Design review of a minibinder against Cupriavidus CheY

The target was the chemotaxis protein CheY from Cupriavidus: MVAVIDDDPTIVESISDLLASVGHATLCFATATALLECPYLDAIACLISDIRMPVINGWQLAAILQQRRPGLQVVLMTAHDPAECGTHALPPDSVRILRKPFEAQQLLSAVEHAIGSRR

The starting design was a 91-residue minibinder: GKKELLEKFDKFIDEYLKKKGIPNGPTVKRYFRSFLERVSYSNKKVFFNALEAISEYLYDKFLEMGMSEEEIEDIQEEVRDFLEENWDLVQ

Backbone model:
């Protein structure tokens, strides 16, 4: 299963429909806190999250998950360069950045790479 | 739609858990409800594959809560049957 976090329900629905068209079930969350409270977090193979979120942003969420689920692959969505979002470090190997606007195939390729990289 | 399905599920699961006297019934309901609130309904085959995966994951959790294997298998079958019978509500 793939988790999707975005507070815009239109974005979540579009990503969910796209992933379902290629056979991936999604769990949809409006906030990082809702994901972290999920009783089956260990069943998630890949996370897709917006970077800009209140309280816990995408980078902070990825850091939390690296400790709880070291092999979990994360795709972060941004409209901006990650360096402009306050980080100057290259992302860890378990984190990929997908810059908006992106096409459906870019998202699918990122998810399929993330699932294949769970070694 | 989804709201109607969840309302019917709440009635079904509350009655089932009370009738069977399942230990920690409210917690068992919360596990199923949390999944049903968050899972995508856009594709029936994908949904039921996800339900199967969650059921396998939750099997050990329900054992730790004091349910017998028979009770776990029974409730998981009843939940699956309910969702199959009521799938048209999400369309």
């Amino acid at each position: 299963m793939v988790a999707v976090i975005d507070d815009d329900p239109t974005i979540v629905e579009s990503i969910s429909d796209l992933l379902a068209s290629v056979g991936h079930a999604t769990l949809c969350f409006a906030t990082a806190t809702a994901l972290l409270e999920c009783p089956y977090l260990d069943a998630i193979a890949c996370l897709i999250s917006d970077i800009r979120m209140p309280v816990i942003n995408g980078w902070q969420l990825a850091a939390i998950l690296q400790q709880r689920r070291p092999g979990l692959q994360v795709v972060l969505m941004t409209a901006h360069d990650p360096a402009e979002c306050g980080t100057h470090a290259l992302p860890p190997d378990s984190v990929r950045i997908l810059r908006k606007p992106f096409e459906a195939q870019q998202l699918l390729s990122a998810v399929e790479h993330a699932i294949g990289s769970r070694r | 739609g989804k709201k109607e399905l969840l309302e019917k599920f709440d009635k079904f699961i509350d009655e089932y858990l009370k009738k069977k006297g399942i230990p920690n019934g409210p917690t068992v309901k919360r596990y199923f409800r949390s999944f049903l609130e968050r899972v995508s309904y856009s594709n029936k085959k994908v949904f039921f594959n996800a339900l199967e995966a969650i059921s396998e994951y939750l099997y050990d959790k329900f054992l730790e809560m004091g349910m017998s294997e028979e009770e776990i298998e029974d409730i998981q079958e009843e939940v699956r049957d309910f969702l199959e019978e009521n799938w048209d509500l999400v369309q």

The site ran from the target's helix at Ser16 to Ser21, along the strand from Thr26 to Phe29, to Pro39, Tyr40 and the nearby Met1. The binder's second and third helices gathered around target Tyr40, while the end of its second helix and the following loop paired with the strand through backbone hydrogen bonds. All structures and binding outcomes here were computed, and none came from an assay.

The first variant, A53E, was predicted to raise affinity. Binder Ala53, in the third helix, had made no lasting contact, whereas glutamate reached far enough to hydrogen-bond to the backbone of target Met1. That added polar anchor probably explained the gain, and this variant became the current lead.

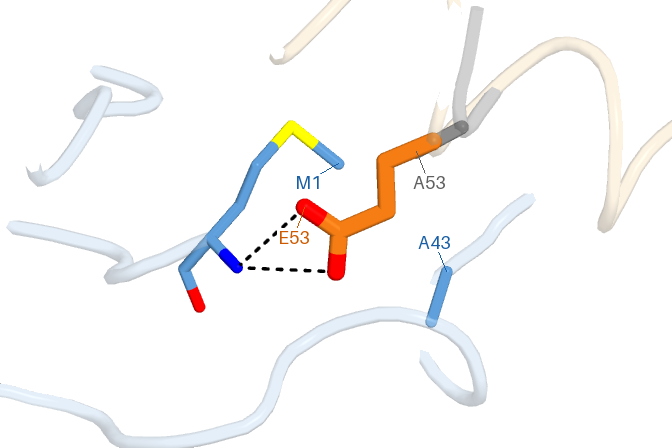
A53E beside target Met1 and Ala43, with the old side chain gray, the new one orange and target residues blue. Each close-up shows one of several predicted models, with close polar atoms joined by dashes; the discussion ignores those that don't recur across predictions.

With R30S/V39N present, the binder's modelled hold loosened sharply. Binder Arg30 had only grazed the target, but Val39 had rested on target Leu27. The polar Asn39 instead hydrogen-bonded to target Cys28 and Tyr40. The binder shifted, with Ser40 pairing to target Cys28 in place of Thr26, which suggested that the new bonds did not repay the altered strand pairing.

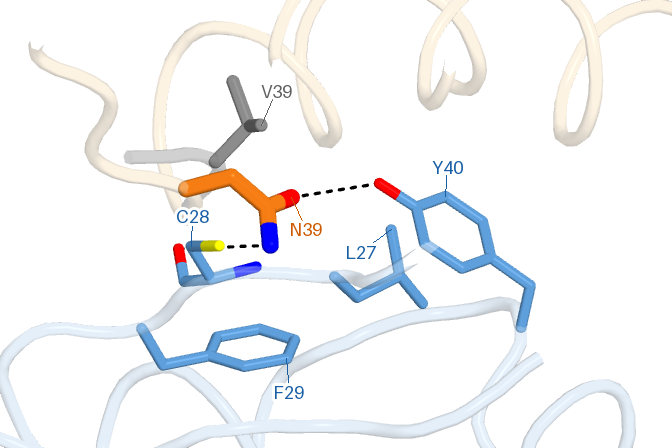
V39N with target Leu27, Cys28, Phe29 and Tyr40, the old binder overlaid on the new pose.

Relative to the current lead, R38G/E53A/V90F was expected to bind far worse. Glycine gave up binder Arg38's contact with target Leu27 and its backbone bond to Cys28, and the strand pairing slipped again. Ala53 lost the hydrogen bond to target Met1, while binder position 90 stayed off the interface. Either loss could have contributed.

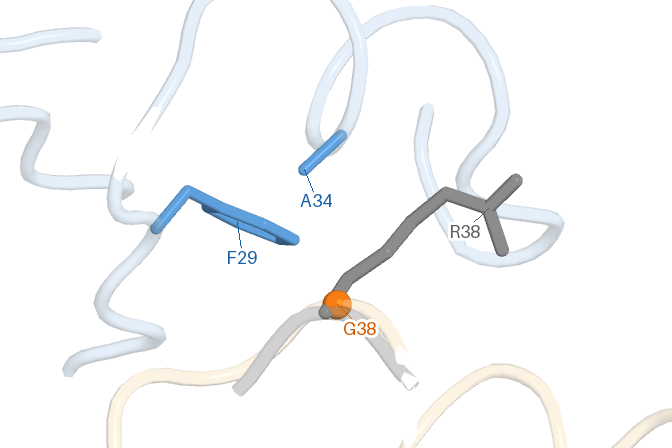
R38G near target Phe29 and Ala34, the old binder overlaid on the new pose.

For S34W/Y57W, predicted binding held about steady, and the current lead stayed. Binder Trp34 extended serine's coverage of target Pro39 and Tyr40 to Phe29 and Cys38, but lacked its backbone hydrogen bond. Trp57 exchanged target Asp42 and Ala43 for Pro39. The gains and losses may have cancelled.

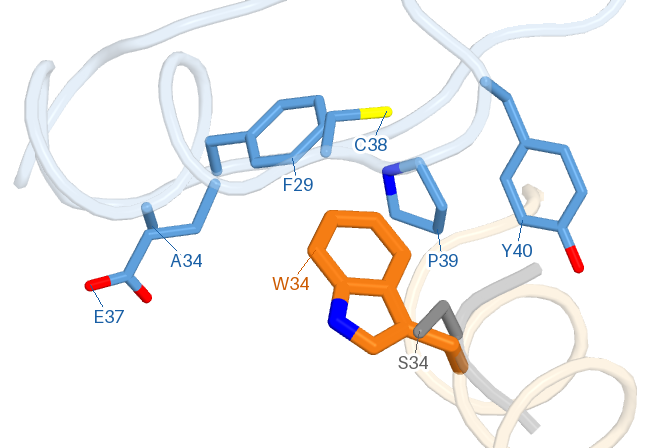
S34W among target Phe29, Ala34, Glu37, Cys38, Pro39 and Tyr40.

On its own, S42K lowered computed affinity greatly. Binder Ser42, in the loop, had skimmed the target's helix. Lysine lay against target Ala20 without finding a charged partner, and binder Ser40 lost a hydrogen bond to target Thr26. These modest changes did not fully explain so large a drop.

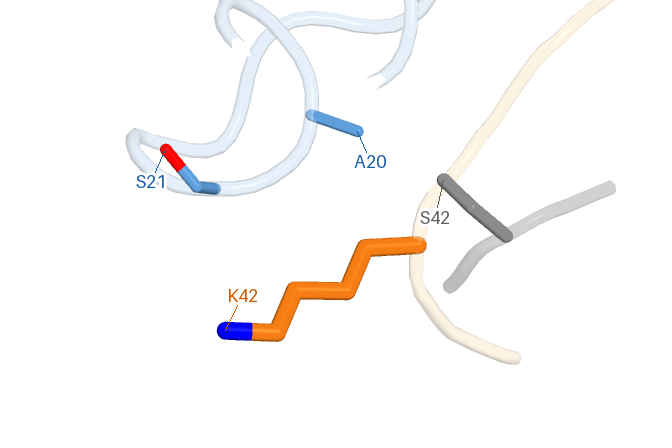
S42K near target Ala20 and Ser21, the old binder overlaid on the new pose.

Under Y31L/S42V/Y57N, the predicted grip weakened. Binder Leu31 still met target Pro39 and Val42 leaned on target Ala20, but Asn57 lost tyrosine's contact with target Asp42. Removing aromatic rings from around target Pro39 and Tyr40 may have thinned the packing there.

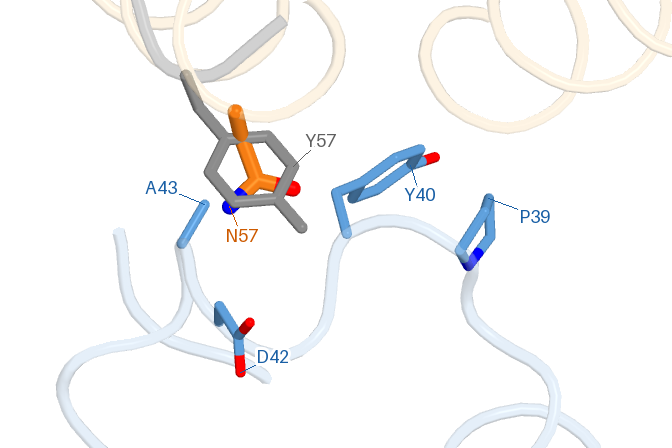
Y57N with target Pro39, Tyr40, Asp42 and Ala43.

Compared with the current lead, F35P/V39R was predicted to bind far worse, and it yielded no reliable model of the complex. Binder Phe35 and Val39 had both covered target Leu27. Proline could have disrupted the second helix, and arginine brought a charge to a nonpolar patch.

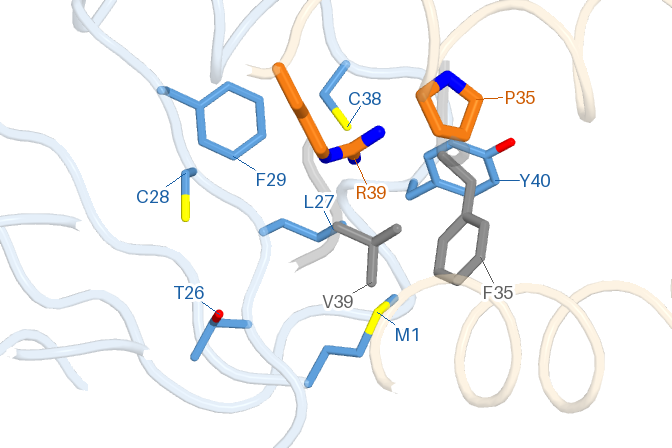
F35P/V39R with target Met1, Thr26, Leu27, Cys28, Phe29, Cys38 and Tyr40.

The result for R38H/S40N was improved binding in the model. Binder His38 kept arginine's contacts with target Leu27 and Phe29 and added a hydrogen bond to the Cys28 backbone. Asn40 retained the backbone pairing with target Thr26, while its longer amide side chain bonded to target Ser16 and Asp17. Both plausibly secured the strand pairing, and both were carried forward.

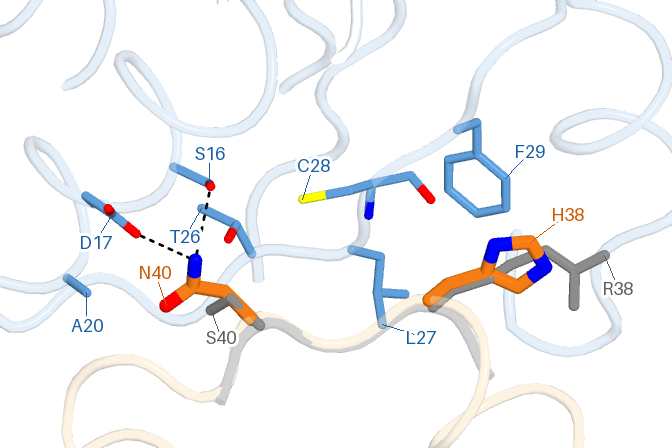
R38H/S40N with target Ser16, Asp17, Ala20 and Thr26 through Phe29.

The variant R30H/S34H/A50G/V90A raised predicted affinity and became the current lead. Binder His34 spread across target Phe29, Cys38, Pro39 and Tyr40, as tryptophan had, and also hydrogen-bonded to Tyr40. His30 gave up a bond to the target Glu37 backbone, and Gly50 and Ala90 made little or no contact. His34 was the likeliest contributor, though it was not tested alone.

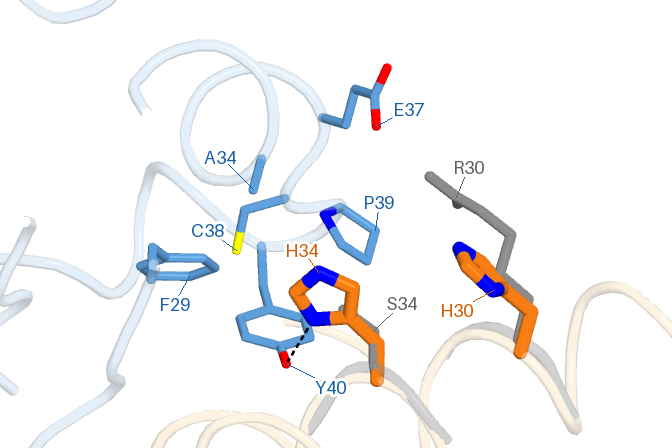
S34H and R30H near target Phe29, Ala34, Glu37, Cys38, Pro39 and Tyr40.

Once F35A/E53W was present, the computed hold loosened drastically, and the binder could not be placed with confidence. Alanine removed the binder ring that lay on target Leu27 and Tyr40, while tryptophan put bulk where glutamate had bonded to target Met1. Their effects could not be separated.

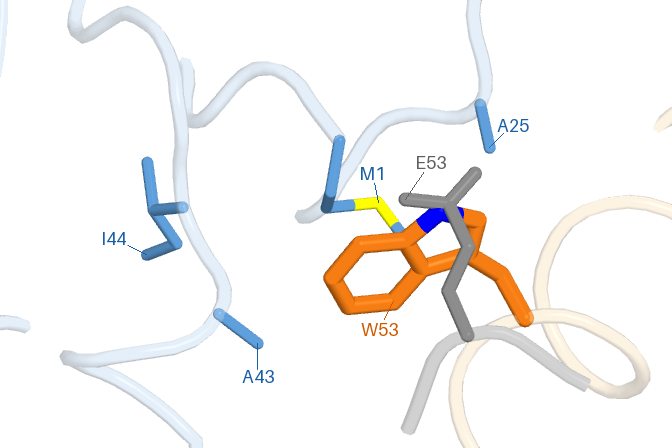
E53W near target Met1, Ala25, Ala43 and Ile44.

Against the current lead, S42K/N43H/I54L was expected to bind better, and it was kept. Binder Lys42 now formed a salt bridge with target Asp17, and His43 settled on target Ala20 and Ser21, where asparagine had hardly reached. Leu54 stayed on target Tyr40, while Phe35 took over its contact with Met1. Lysine's earlier poor showing suggested that its value depended on its neighbours, now including binder Asn40 and His43.

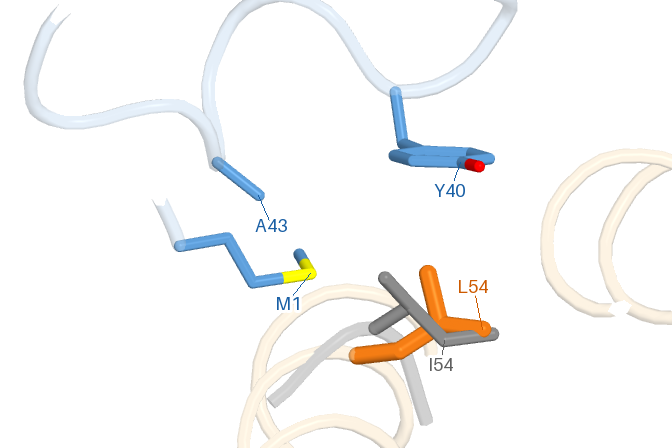
I54L with target Met1, Tyr40 and Ala43.

For H34S/N40S/E53A, predicted binding deteriorated. These reversions to smaller residues cost binder position 34 its reach to target Phe29 and Cys38, position 40 its bond to target Asp17, and position 53 its bond to target Met1. The decline was consistent with those contacts being useful.

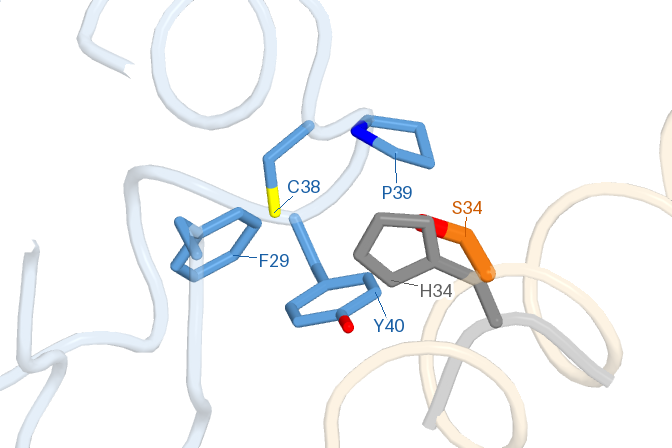
H34S with target Phe29, Cys38, Pro39 and Tyr40.

The mutations H34K/V39A/K42A lowered modelled affinity steeply. Binder Lys34 kept target Pro39 and Tyr40 but missed Phe29 and Cys38. Ala39 only brushed target Leu27, and Ala42 could not form the salt bridge to target Asp17. Weakening several parts of the interface together probably accounted for the size of the fall.

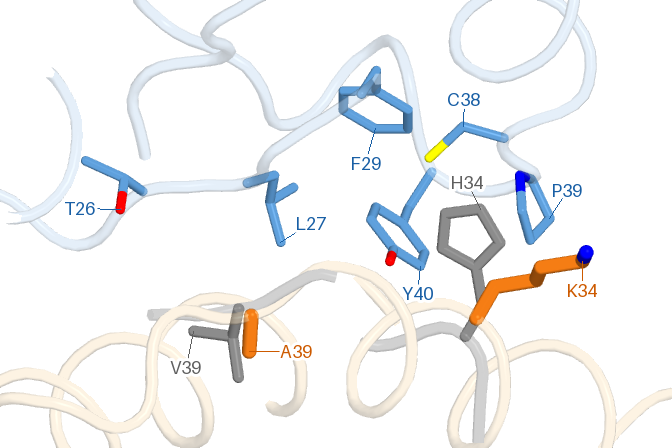
H34K/V39A with target Thr26, Leu27, Phe29, Cys38, Pro39 and Tyr40.

With F35I alone, the expected hold slackened. Binder Phe35 had spanned target Met1, Leu27 and Tyr40, whereas isoleucine reached only Tyr40. The binder also lost backbone pairing with target Thr26 and Glu53's bond to target Met1. A nonpolar side chain apparently needed the ring's breadth to fill this space.

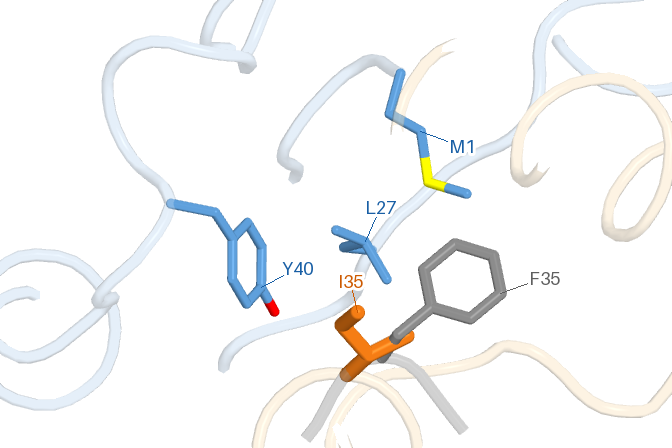
F35I with target Met1, Leu27 and Tyr40.

Relative to the current lead, Y31W/H34N/H38F/V46A was predicted to bind worse. Binder Trp31 still touched target Pro39, and Asn34 kept the Tyr40 hydrogen bond but covered less surface. Phe38, lacking a polar group, lost histidine's extra bond to target Cys28, and also left Leu27. Ala46 fell short of target His24 and Ala25.

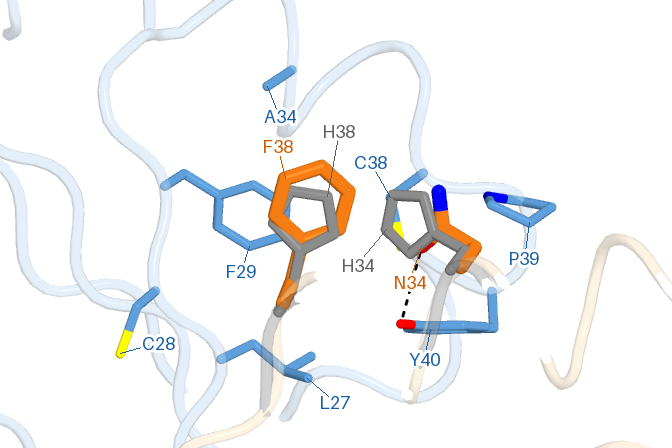
H34N/H38F with target Leu27, Cys28, Phe29, Ala34, Cys38, Pro39 and Tyr40.

The outcome for F35M/H43N/V46I/L54F was poorer computed binding. Binder Met35, like isoleucine, missed target Met1 and Leu27, and Asn43 let go of the target's helix. The larger Ile46 and Phe54 reached nothing new, and binder Asn40 lost its bonds to target Ser16 and Asp17. No single mutation could be blamed.

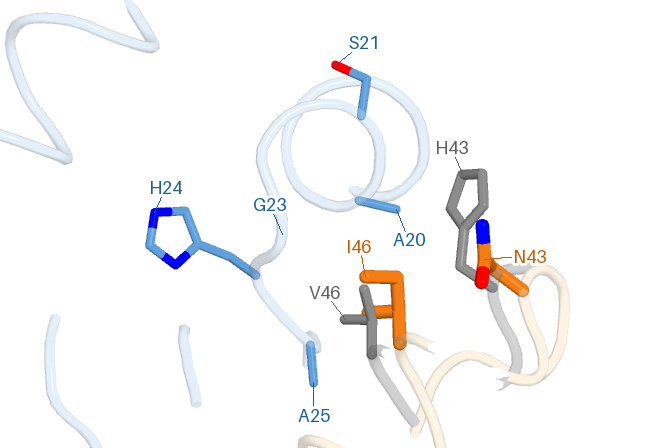
V46I/H43N with target Ala20, Ser21, Gly23, His24 and Ala25.

The mutation L54V reduced predicted affinity. Binder Val54 kept target Tyr40 and even touched Met1, but His30 slipped off target Pro39 and Val46 off target Ala20. The shorter side chain may have reseated the binder, though its own contacts did not explain the decline.

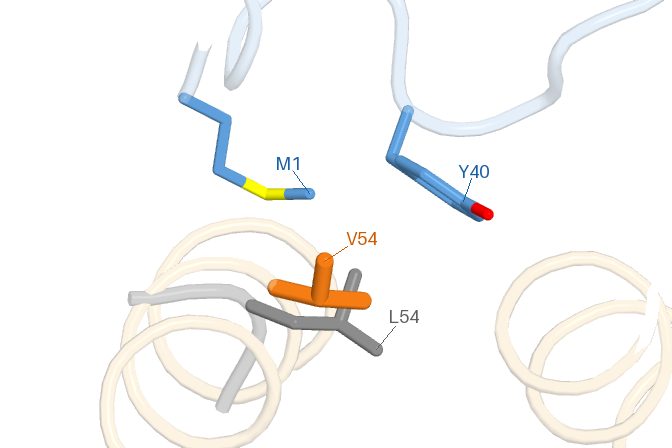
L54V with target Met1 and Tyr40.

The best design carried R30H/S34H/R38H/S40N/S42K/N43H/A50G/A53E/I54L/V90A and was predicted, with a confidently modelled interface, to bind far better than the start: GKKELLEKFDKFIDEYLKKKGIPNGPTVKHYFRHFLEHVNYKHKKVFFNGLEELSEYLYDKFLEMGMSEEEIEDIQEEVRDFLEENWDLAQ

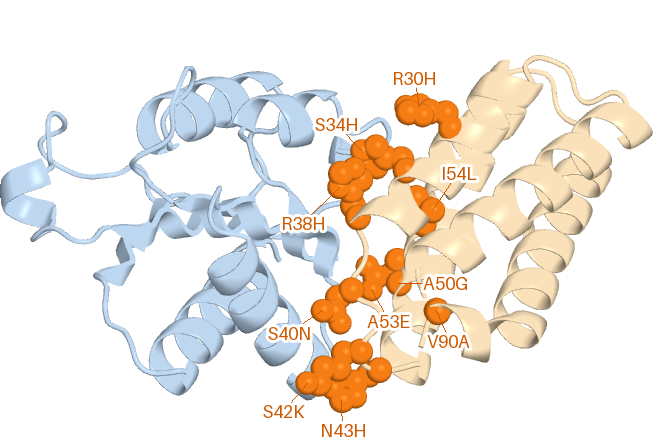
The final complex, with the target pale blue, the binder pale orange and side chains that differ from the start as orange spheres.

The predictions favored a binder that enclosed target Tyr40 and paired with the neighbouring strand. Single mutations supported a broad aromatic ring at binder position 35, leucine over valine at 54, and glutamate at 53 to bond with target Met1. Evidence from combined mutations favored histidines at 34 and 38, able both to pack and to hydrogen-bond, nonpolar valines at 39 and 46, and retaining the tyrosines at 31 and 57. Facing the target's helix, the preferred loop had Asn40, Lys42 and His43, with lysine favored only in the setting where it reached target Asp17. The changes to avoid were those that shifted the strand pairing, replaced binder Phe35, or put polar or very small side chains at binder position 39 against target Leu27.